The target is a DUF4286 domain-containing protein from Actinomycetes: MTRKALLLVHSNAVDGQDDDFNSWYDQVHIPQLLERVPGVVRASRYEASPDRRPLPERYLAVYEIEADDPAAVVKAINKAAAGGELDMSPAMDVSRPPVMALYEPLGGR

The starting binder is a nanobody: EVQLVESGGGLVQAGGSLRLSCVASGINIRENFIAWYRQPPGNERDWVATIFAGLTAYADSVKGRFTVSRDNAKNTLYLQMNSLEPEDTATYYCWDNDDKIWGQGTLVTVSS

Predicted starting complex, target first:
């Protein structure tokens, strides 16, 4: 009944605001998600390697999700952000919107 | 089913104003990244403006002249276009980034 999934969120900072973006993401955004959105159980962040950049987004957040309906957790994240339940940062570049991709286990565990 | 329906386009003289509407169904517009794009005649679609979670962003060519907003009770996104120029002539589209859905478009023609 409970399913495991990974939500990958690729995003960019407003030009020149990477420090504010990363500080907000790590110190505010992720803690609020873990606390306020049921089903988000772990988070980690990555920056695109300068040696291989096939995607235009510089930053990646990886969320581990455990829920009966992982797709509903993705909707809940967006609803919480839109409803003011997450403190959003103007350092997030909405002209290049986040790309969200949901992955489920391929098999085995 | 997600649908986006644009309206409010028309013919206007340079310097004039128009307000475009994008009515959404099948989604709650406040929960999605929603954007305006435009396609000038014979050209590719260009990003114009985005609104999400109170954050807005605009293409350089429209900053100070265009304003994106929404009315959550009407599930409607707006684009207020002021000080229109002939270069603003295009079909304007609503885009739902989360569901990857375009509206049908509304034509804006700005005459000199």
């Amino acid at each position: 009944m409970t399913r495991k999934a990974l939500l990958l969120v690729h995003s960019n900072a407003v030009d020149g605001q990477d420090d504010d973006f990363n500080s907000w993401y790590d110190q505010v955004h992720i803690p609020q998600l873990l606390e306020r959105v049921p089903g988000v159980v772990r988070a980690s962040r990555y920056e695109a390697s300068p040696d291989r950049r096939p995607l235009p987004e510089r930053y990646l957040a990886v969320y581990e999700i455990e829920a009966d309906d992982p797709a509903a957790v993705v909707k809940a994240i967006n609803k919480a952000a839109a409803g003011g339940e997450l403190d959003m940062s103007p350092a997030m570049d909405v002209s290049r919107p986040p790309v969200m991709a949901l992955y489920e286990p391929l098999g085995g565990r | 089913e997600v649908q986006l329906v644009e309206s409010g386009g028309g013919l206007v003289q340079a310097g004039g104003s128009l307000r475009l509407s994008c009515v959404a169904s099948g989604i709650n517009i406040r929960e999605n990244f929603i954007a305006w794009y435009r396609q000038p005649p014979g050209n590719e679609r260009d990003w114009v403006a985005t609104i999400f979670a109170g954050l807005t962003a605009y293409a350089d060519s429209v900053k100070g002249r265009f304003t994106v907003s929404r009315d959550n009770a009407k599930n409607t996104l707006y684009l207020q276009m002021n000080s229109l120029e002939p270069e603003d002539t295009a079909t304007y589209y609503c885009w739902d980034n989360d569901d990857k859905i375009w509206g049908q478009g509304t034509l804006v023609t700005v005459s000199s």

The site joins a helix of the target, around Asn78 to Ala82, to a largely nonpolar loop running from Met88 to Pro98. The binder initially meets the helix with Glu31 and Phe52, and the loop with Phe33, Trp47, Thr50, Leu55, Ala57 and Asn97. Numbering is sequential along each chain and follows no antibody scheme. All structures and binding effects are model predictions, and experiments might show otherwise.

## Round 1: positions 53, 55 and 56

With glycine in place of Ala53 and Thr56, and tryptophan in place of Leu55, the binder is predicted to associate less readily than the parent sequence, meaning the best design so far. Trp55 keeps leucine's contacts with target Ser89 and Pro90 but loses Val94, and binder Thr50 loses its hydrogen bond to that valine's backbone. No single swap can be blamed.

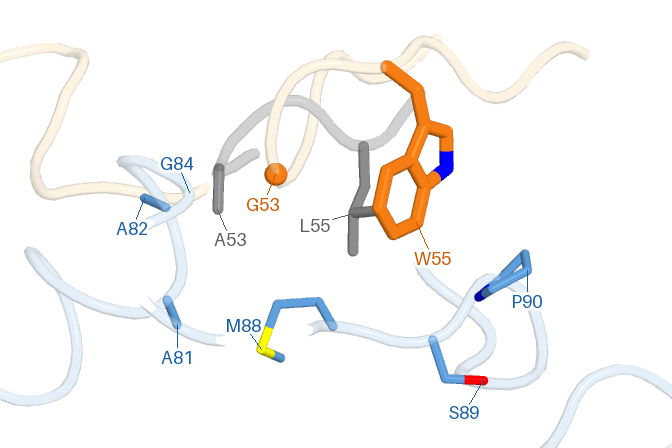
Tryptophan at 55 and glycine at 53 near target Ala81, Ser89 and Pro90, with old side chains overlaid in gray, new ones orange and target residues blue. Dashes in these pictures mark polar contacts in a single prediction; a bond that most other predictions lack is treated as absent in the text.

## Round 2: position 52

Leucine in place of Phe52 reduces predicted affinity. The ring rests against target Ala81, whereas leucine lies against Val94 and Pro98, and binder Phe33 loses Val94. The smaller side chain may be less able to hold the helix.

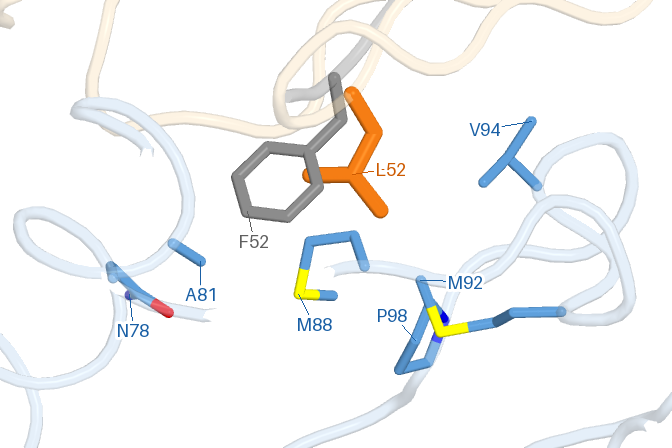
Leucine in place of Phe52, with target Ala81, Val94 and Pro98.

## Round 3: position 99

With tyrosine in place of Asp99, modelled binding holds steady. Neither side chain makes lasting contact with the target from this CDR3 position, and the parent sequence stays.

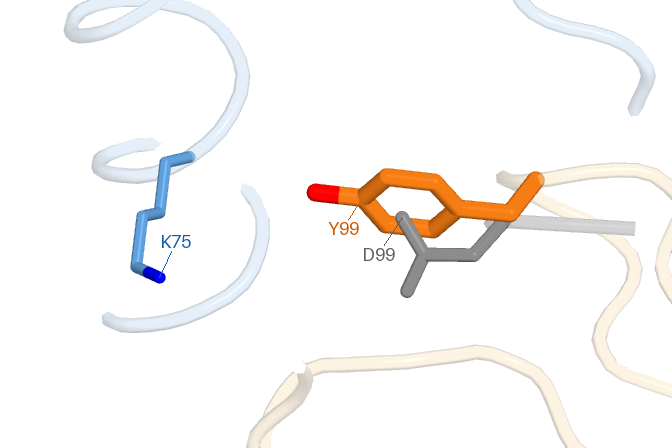
Tyrosine in place of Asp99, with target Lys75.

## Round 4: position 33

The binder bearing tyrosine in place of Phe33 is predicted to engage the target more tightly, and becomes the parent sequence. The CDR1 ring still covers target Val94, Pro97 and Pro98, now reaches Arg96, and hydrogen-bonds to the backbone of Val94 and Ser95. The added hydroxyl plausibly suits a loop that exposes polar backbone among nonpolar side chains. Meanwhile, binder Thr50 releases Val94, and Phe52 trades target Ala81 for Asn78 and Pro98.

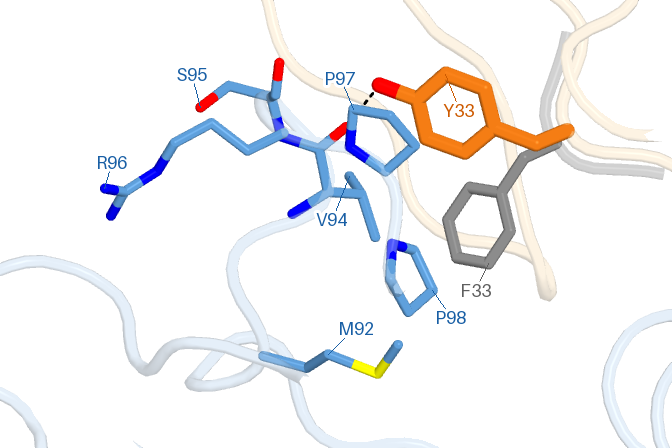
Tyrosine in place of Phe33, with target Val94 through Pro98.

## Round 5: positions 29 and 97

For leucine in place of Ile29 and histidine in place of Asn97, the predicted binding outlook is neutral. Position 29 stays off the interface. His97 keeps target Pro97 and bonds to the Pro98 backbone, but binder Tyr33 loses both backbone hydrogen bonds. These changes may cancel, and the parent sequence stands.

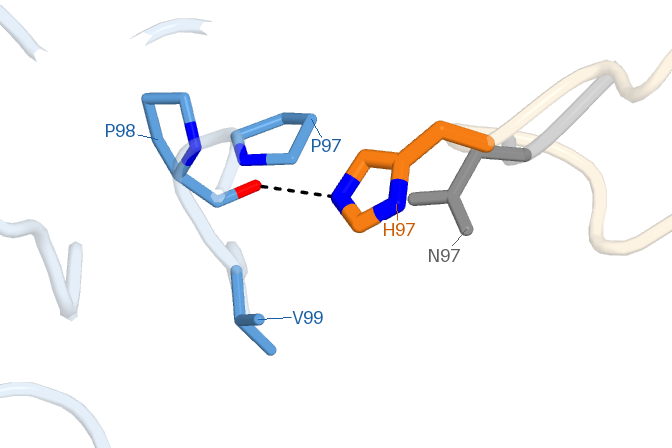
Histidine in place of Asn97, with target Pro97, Pro98 and Val99.

## Round 6: position 54

With asparagine in place of Gly54, the binder is expected to associate less readily. The new CDR2 side chain only grazes target Met88, while binder Tyr33 loses its Ser95 bond and Arg96 contact. The cost may therefore be indirect.

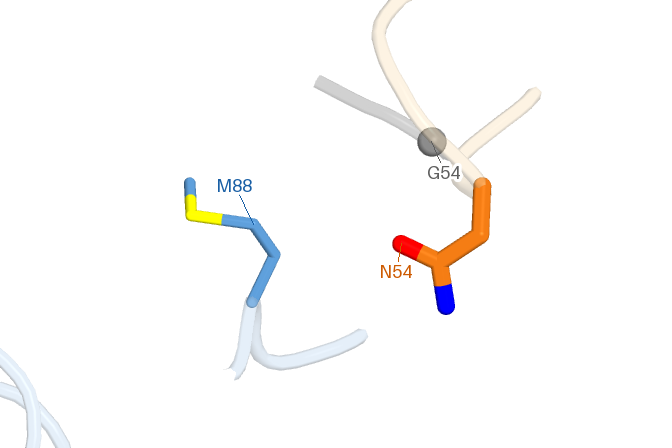
Asparagine in place of Gly54, with target Met88.

## Round 7: positions 29, 31 and 97

Leucine in place of Ile29, aspartate in place of Glu31 and histidine in place of Asn97 together enhance predicted affinity, and all are carried forward. Only Asp31 distinguishes this variant from round 5, so it makes the difference in this setting. The shorter acid stays against target Lys79, a suitable partner for its charge, but loses a backbone hydrogen bond to Asn78. As in round 5, His97 bonds to target Pro98, and Tyr33 gives up its hydrogen bonds while gaining target Met92. The contacts leave the improvement unexplained.

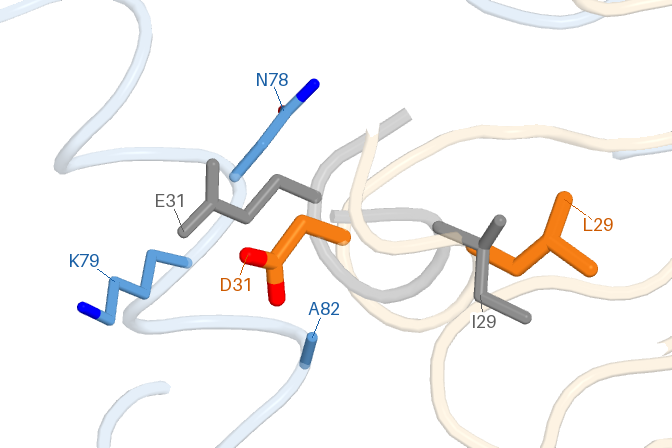
Aspartate at 31 and leucine at 29, with target Asn78, Lys79 and Ala82.

## Round 8: position 33

With serine in place of Tyr33, predicted binding weakens sharply. Tyrosine spans target Met92, Val94, Pro97 and Pro98, while serine reaches only Pro97. A hydroxyl apparently cannot replace the ring's broad surface.

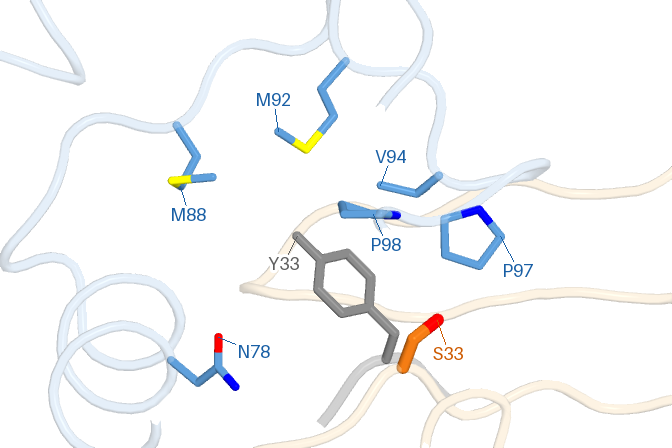
Serine in place of Tyr33, with target Met92, Val94, Pro97 and Pro98.

## Round 9: positions 34 and 54

The binder bearing methionine in place of Ile34 and asparagine in place of Gly54 is computed to engage more tightly, and both swaps are kept. Position 34 has no stable target contact before or after, Asn54 brushes target Met88, and binder Phe52 gains Ala82 on the helix. Since Asn54 alone is unfavorable in round 6, either Met34 or the changed parent sequence may account for the reversal.

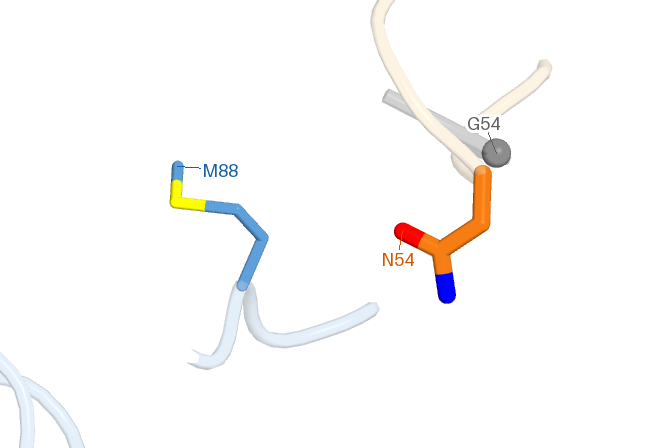
Asparagine in place of Gly54, beside target Met88.

## Round 10: positions 30 and 56

For alanine in place of Arg30 and valine in place of Thr56, the expected effect on binding is neutral, and neither is kept. Ala30 loosens arginine's contact with target Ala82, and position 56 still only skims Val94. Both contacts seem peripheral.

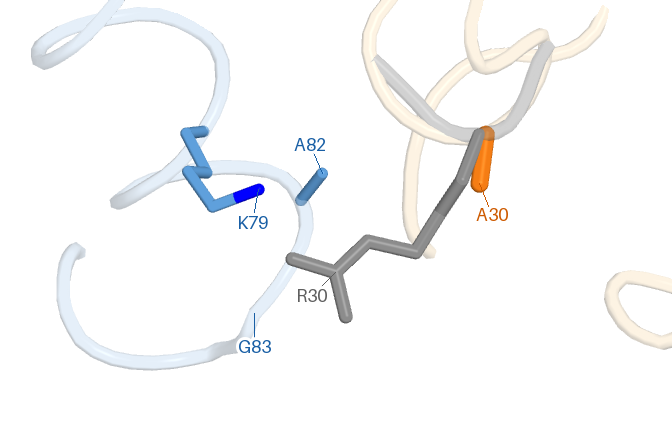
Alanine in place of Arg30, with target Lys79, Ala82 and Gly83.

## Round 11: position 33

With proline in place of Tyr33, the binder is predicted to associate far less readily. Like serine, proline retains only target Pro97, and binder Phe52 also leaves Ala81 and Ala82. Nonpolar character without reach appears insufficient.

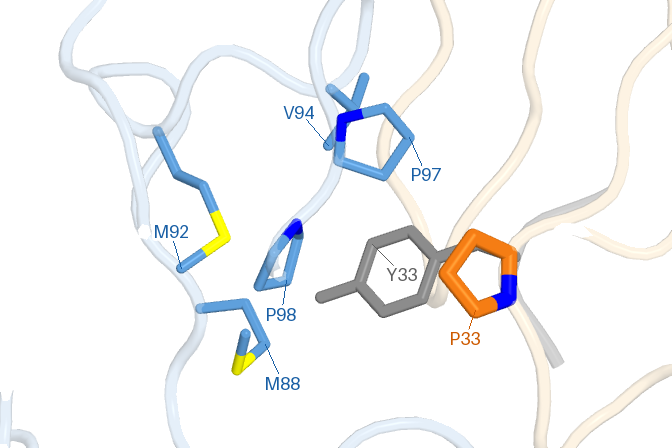
Proline in place of Tyr33, with target Met92, Val94, Pro97 and Pro98.

## Round 12: position 50

Isoleucine in place of Thr50 reduces computed affinity. It keeps target Val94 and adds Pro97, but lacks threonine's hydroxyl and loses the bond to the Val94 backbone. That loss, the extra bulk or both may be responsible.

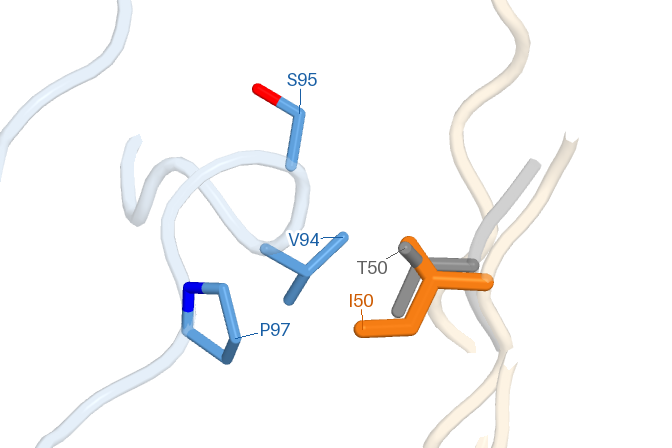
Isoleucine in place of Thr50, with target Val94, Ser95 and Pro97.

## Round 13: positions 31 and 33

With tyrosine in place of Asp31 and proline in place of Tyr33, modelled binding weakens greatly. Tyr31 holds target Lys79 and adds Ala82, but Pro33 again abandons Met92, Val94 and Pro98. Round 11 suggests that proline is enough to explain the decline.

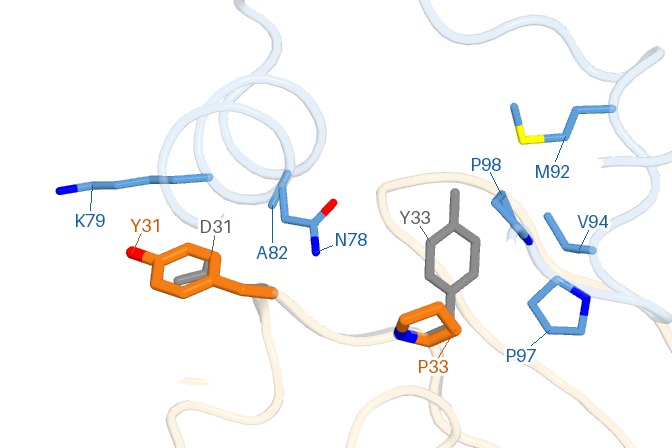
Proline at 33 and tyrosine at 31, with target Lys79, Ala82, Val94 and Pro97.

## Round 14: positions 31, 52 and 53

The binder bearing glutamate in place of Asp31, serine in place of Phe52 and glutamate in place of Ala53 is predicted to engage far less tightly. All three original residues face the target helix, with Phe52 against Asn78, Ala81 and Ala82. Losing that ring is a plausible cause, but the variant cannot be placed reliably, so its contacts are unknown.

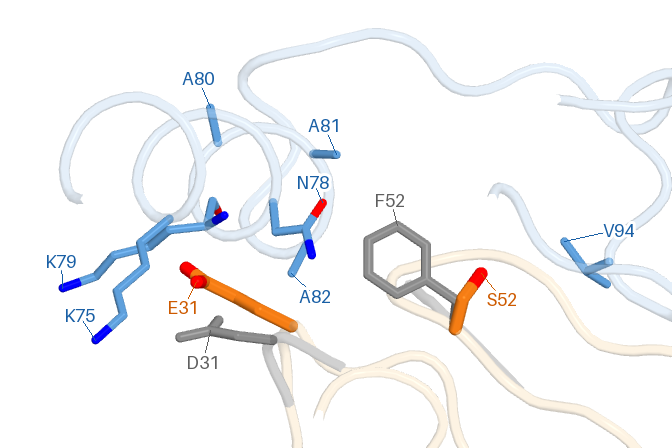
Serine at 52 and glutamate at 31, overlaid on the parent's pose near target Asn78 through Ala82.

## Round 15: position 52

For leucine in place of Phe52, now in the current parent sequence, the predicted outlook is strongly negative. Leucine gives up target Asn78, Ala81 and Ala82 for Val94, and binder Arg30 also loses Ala82. As in round 2, the ring seems needed to hold the helix.

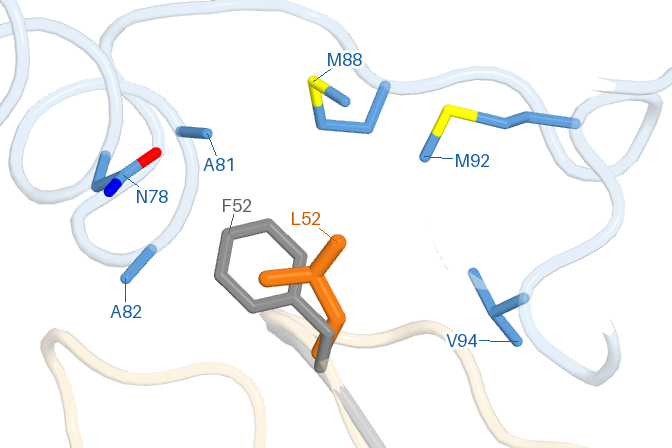
Leucine in place of Phe52, with target Asn78, Ala81, Ala82 and Val94.

## Round 16: positions 33, 98 and 100

With phenylalanine in place of Tyr33 and glutamate in place of both Asp98 and Lys100, the binder is expected to associate less readily. Phe33 preserves the ring's contacts, Glu98 gains a hydrogen bond to target Asn78, and position 100 stays clear of the target. Binder Thr50 loses its Val94 bond. A preference for tyrosine would agree with round 4, although the other swaps, including a charge reversal, may contribute.

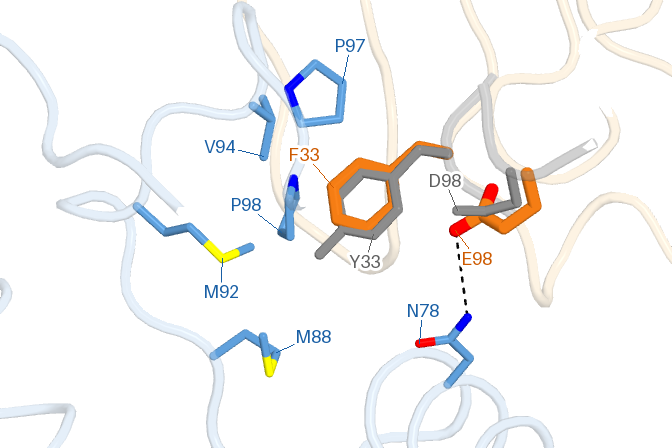
Phenylalanine at 33 and glutamate at 98, with target Asn78, Met92, Val94 and Pro98.

## Round 17: positions 50 and 98

Glycine in place of Thr50 with asparagine in place of Asp98 is neutral for predicted affinity, and the parent sequence stays. Position 98 remains at the edge of target Asn78, while Gly50 loses the hydrogen bond and most of its contact with Val94. Unless Asn98 compensates, that bond is dispensable, which points toward bulk as isoleucine's problem in round 12.

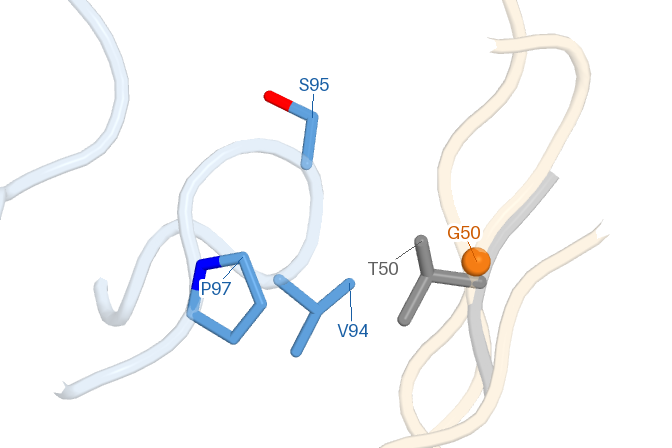
Glycine in place of Thr50, with target Val94, Ser95 and Pro97.

## What the target favors

The best design comes from round 9 and carries Leu29, Asp31, Tyr33, Met34, Asn54 and His97: EVQLVESGGGLVQAGGSLRLSCVASGINLRDNYMAWYRQPPGNERDWVATIFANLTAYADSVKGRFTVSRDNAKNTLYLQMNSLEPEDTATYYCWDHDDKIWGQGTLVTVSS

It is predicted to bind far better than the starting nanobody, with a confidently modelled interface.

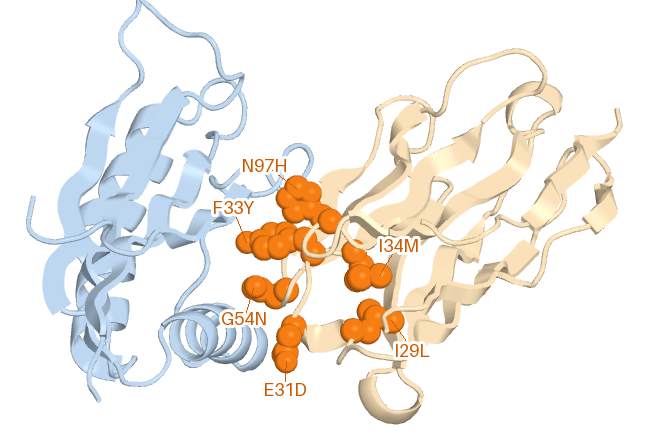
The final complex, with the target pale blue, the binder pale orange and changed side chains as orange spheres.

The predictions favor two aromatic anchors on the binder: tyrosine at 33, across target Met92, Val94, Pro97 and Pro98, and phenylalanine at 52, against the helix. They also favor a short acid at 31 beside target Lys79, at least alongside Leu29 and His97, while Met34 and Asn54 are supported only as a pair. Binder Trp47, Thr50, Leu55, Ala57 and His97 complete the contact with the loop, and positions 30, 56 and 99 tolerate some change.

The predictions argue against small side chains at 33, nonaromatic ones at 52 and added nonpolar bulk at 50. In these rounds, new contacts elsewhere never make up for losing either ring.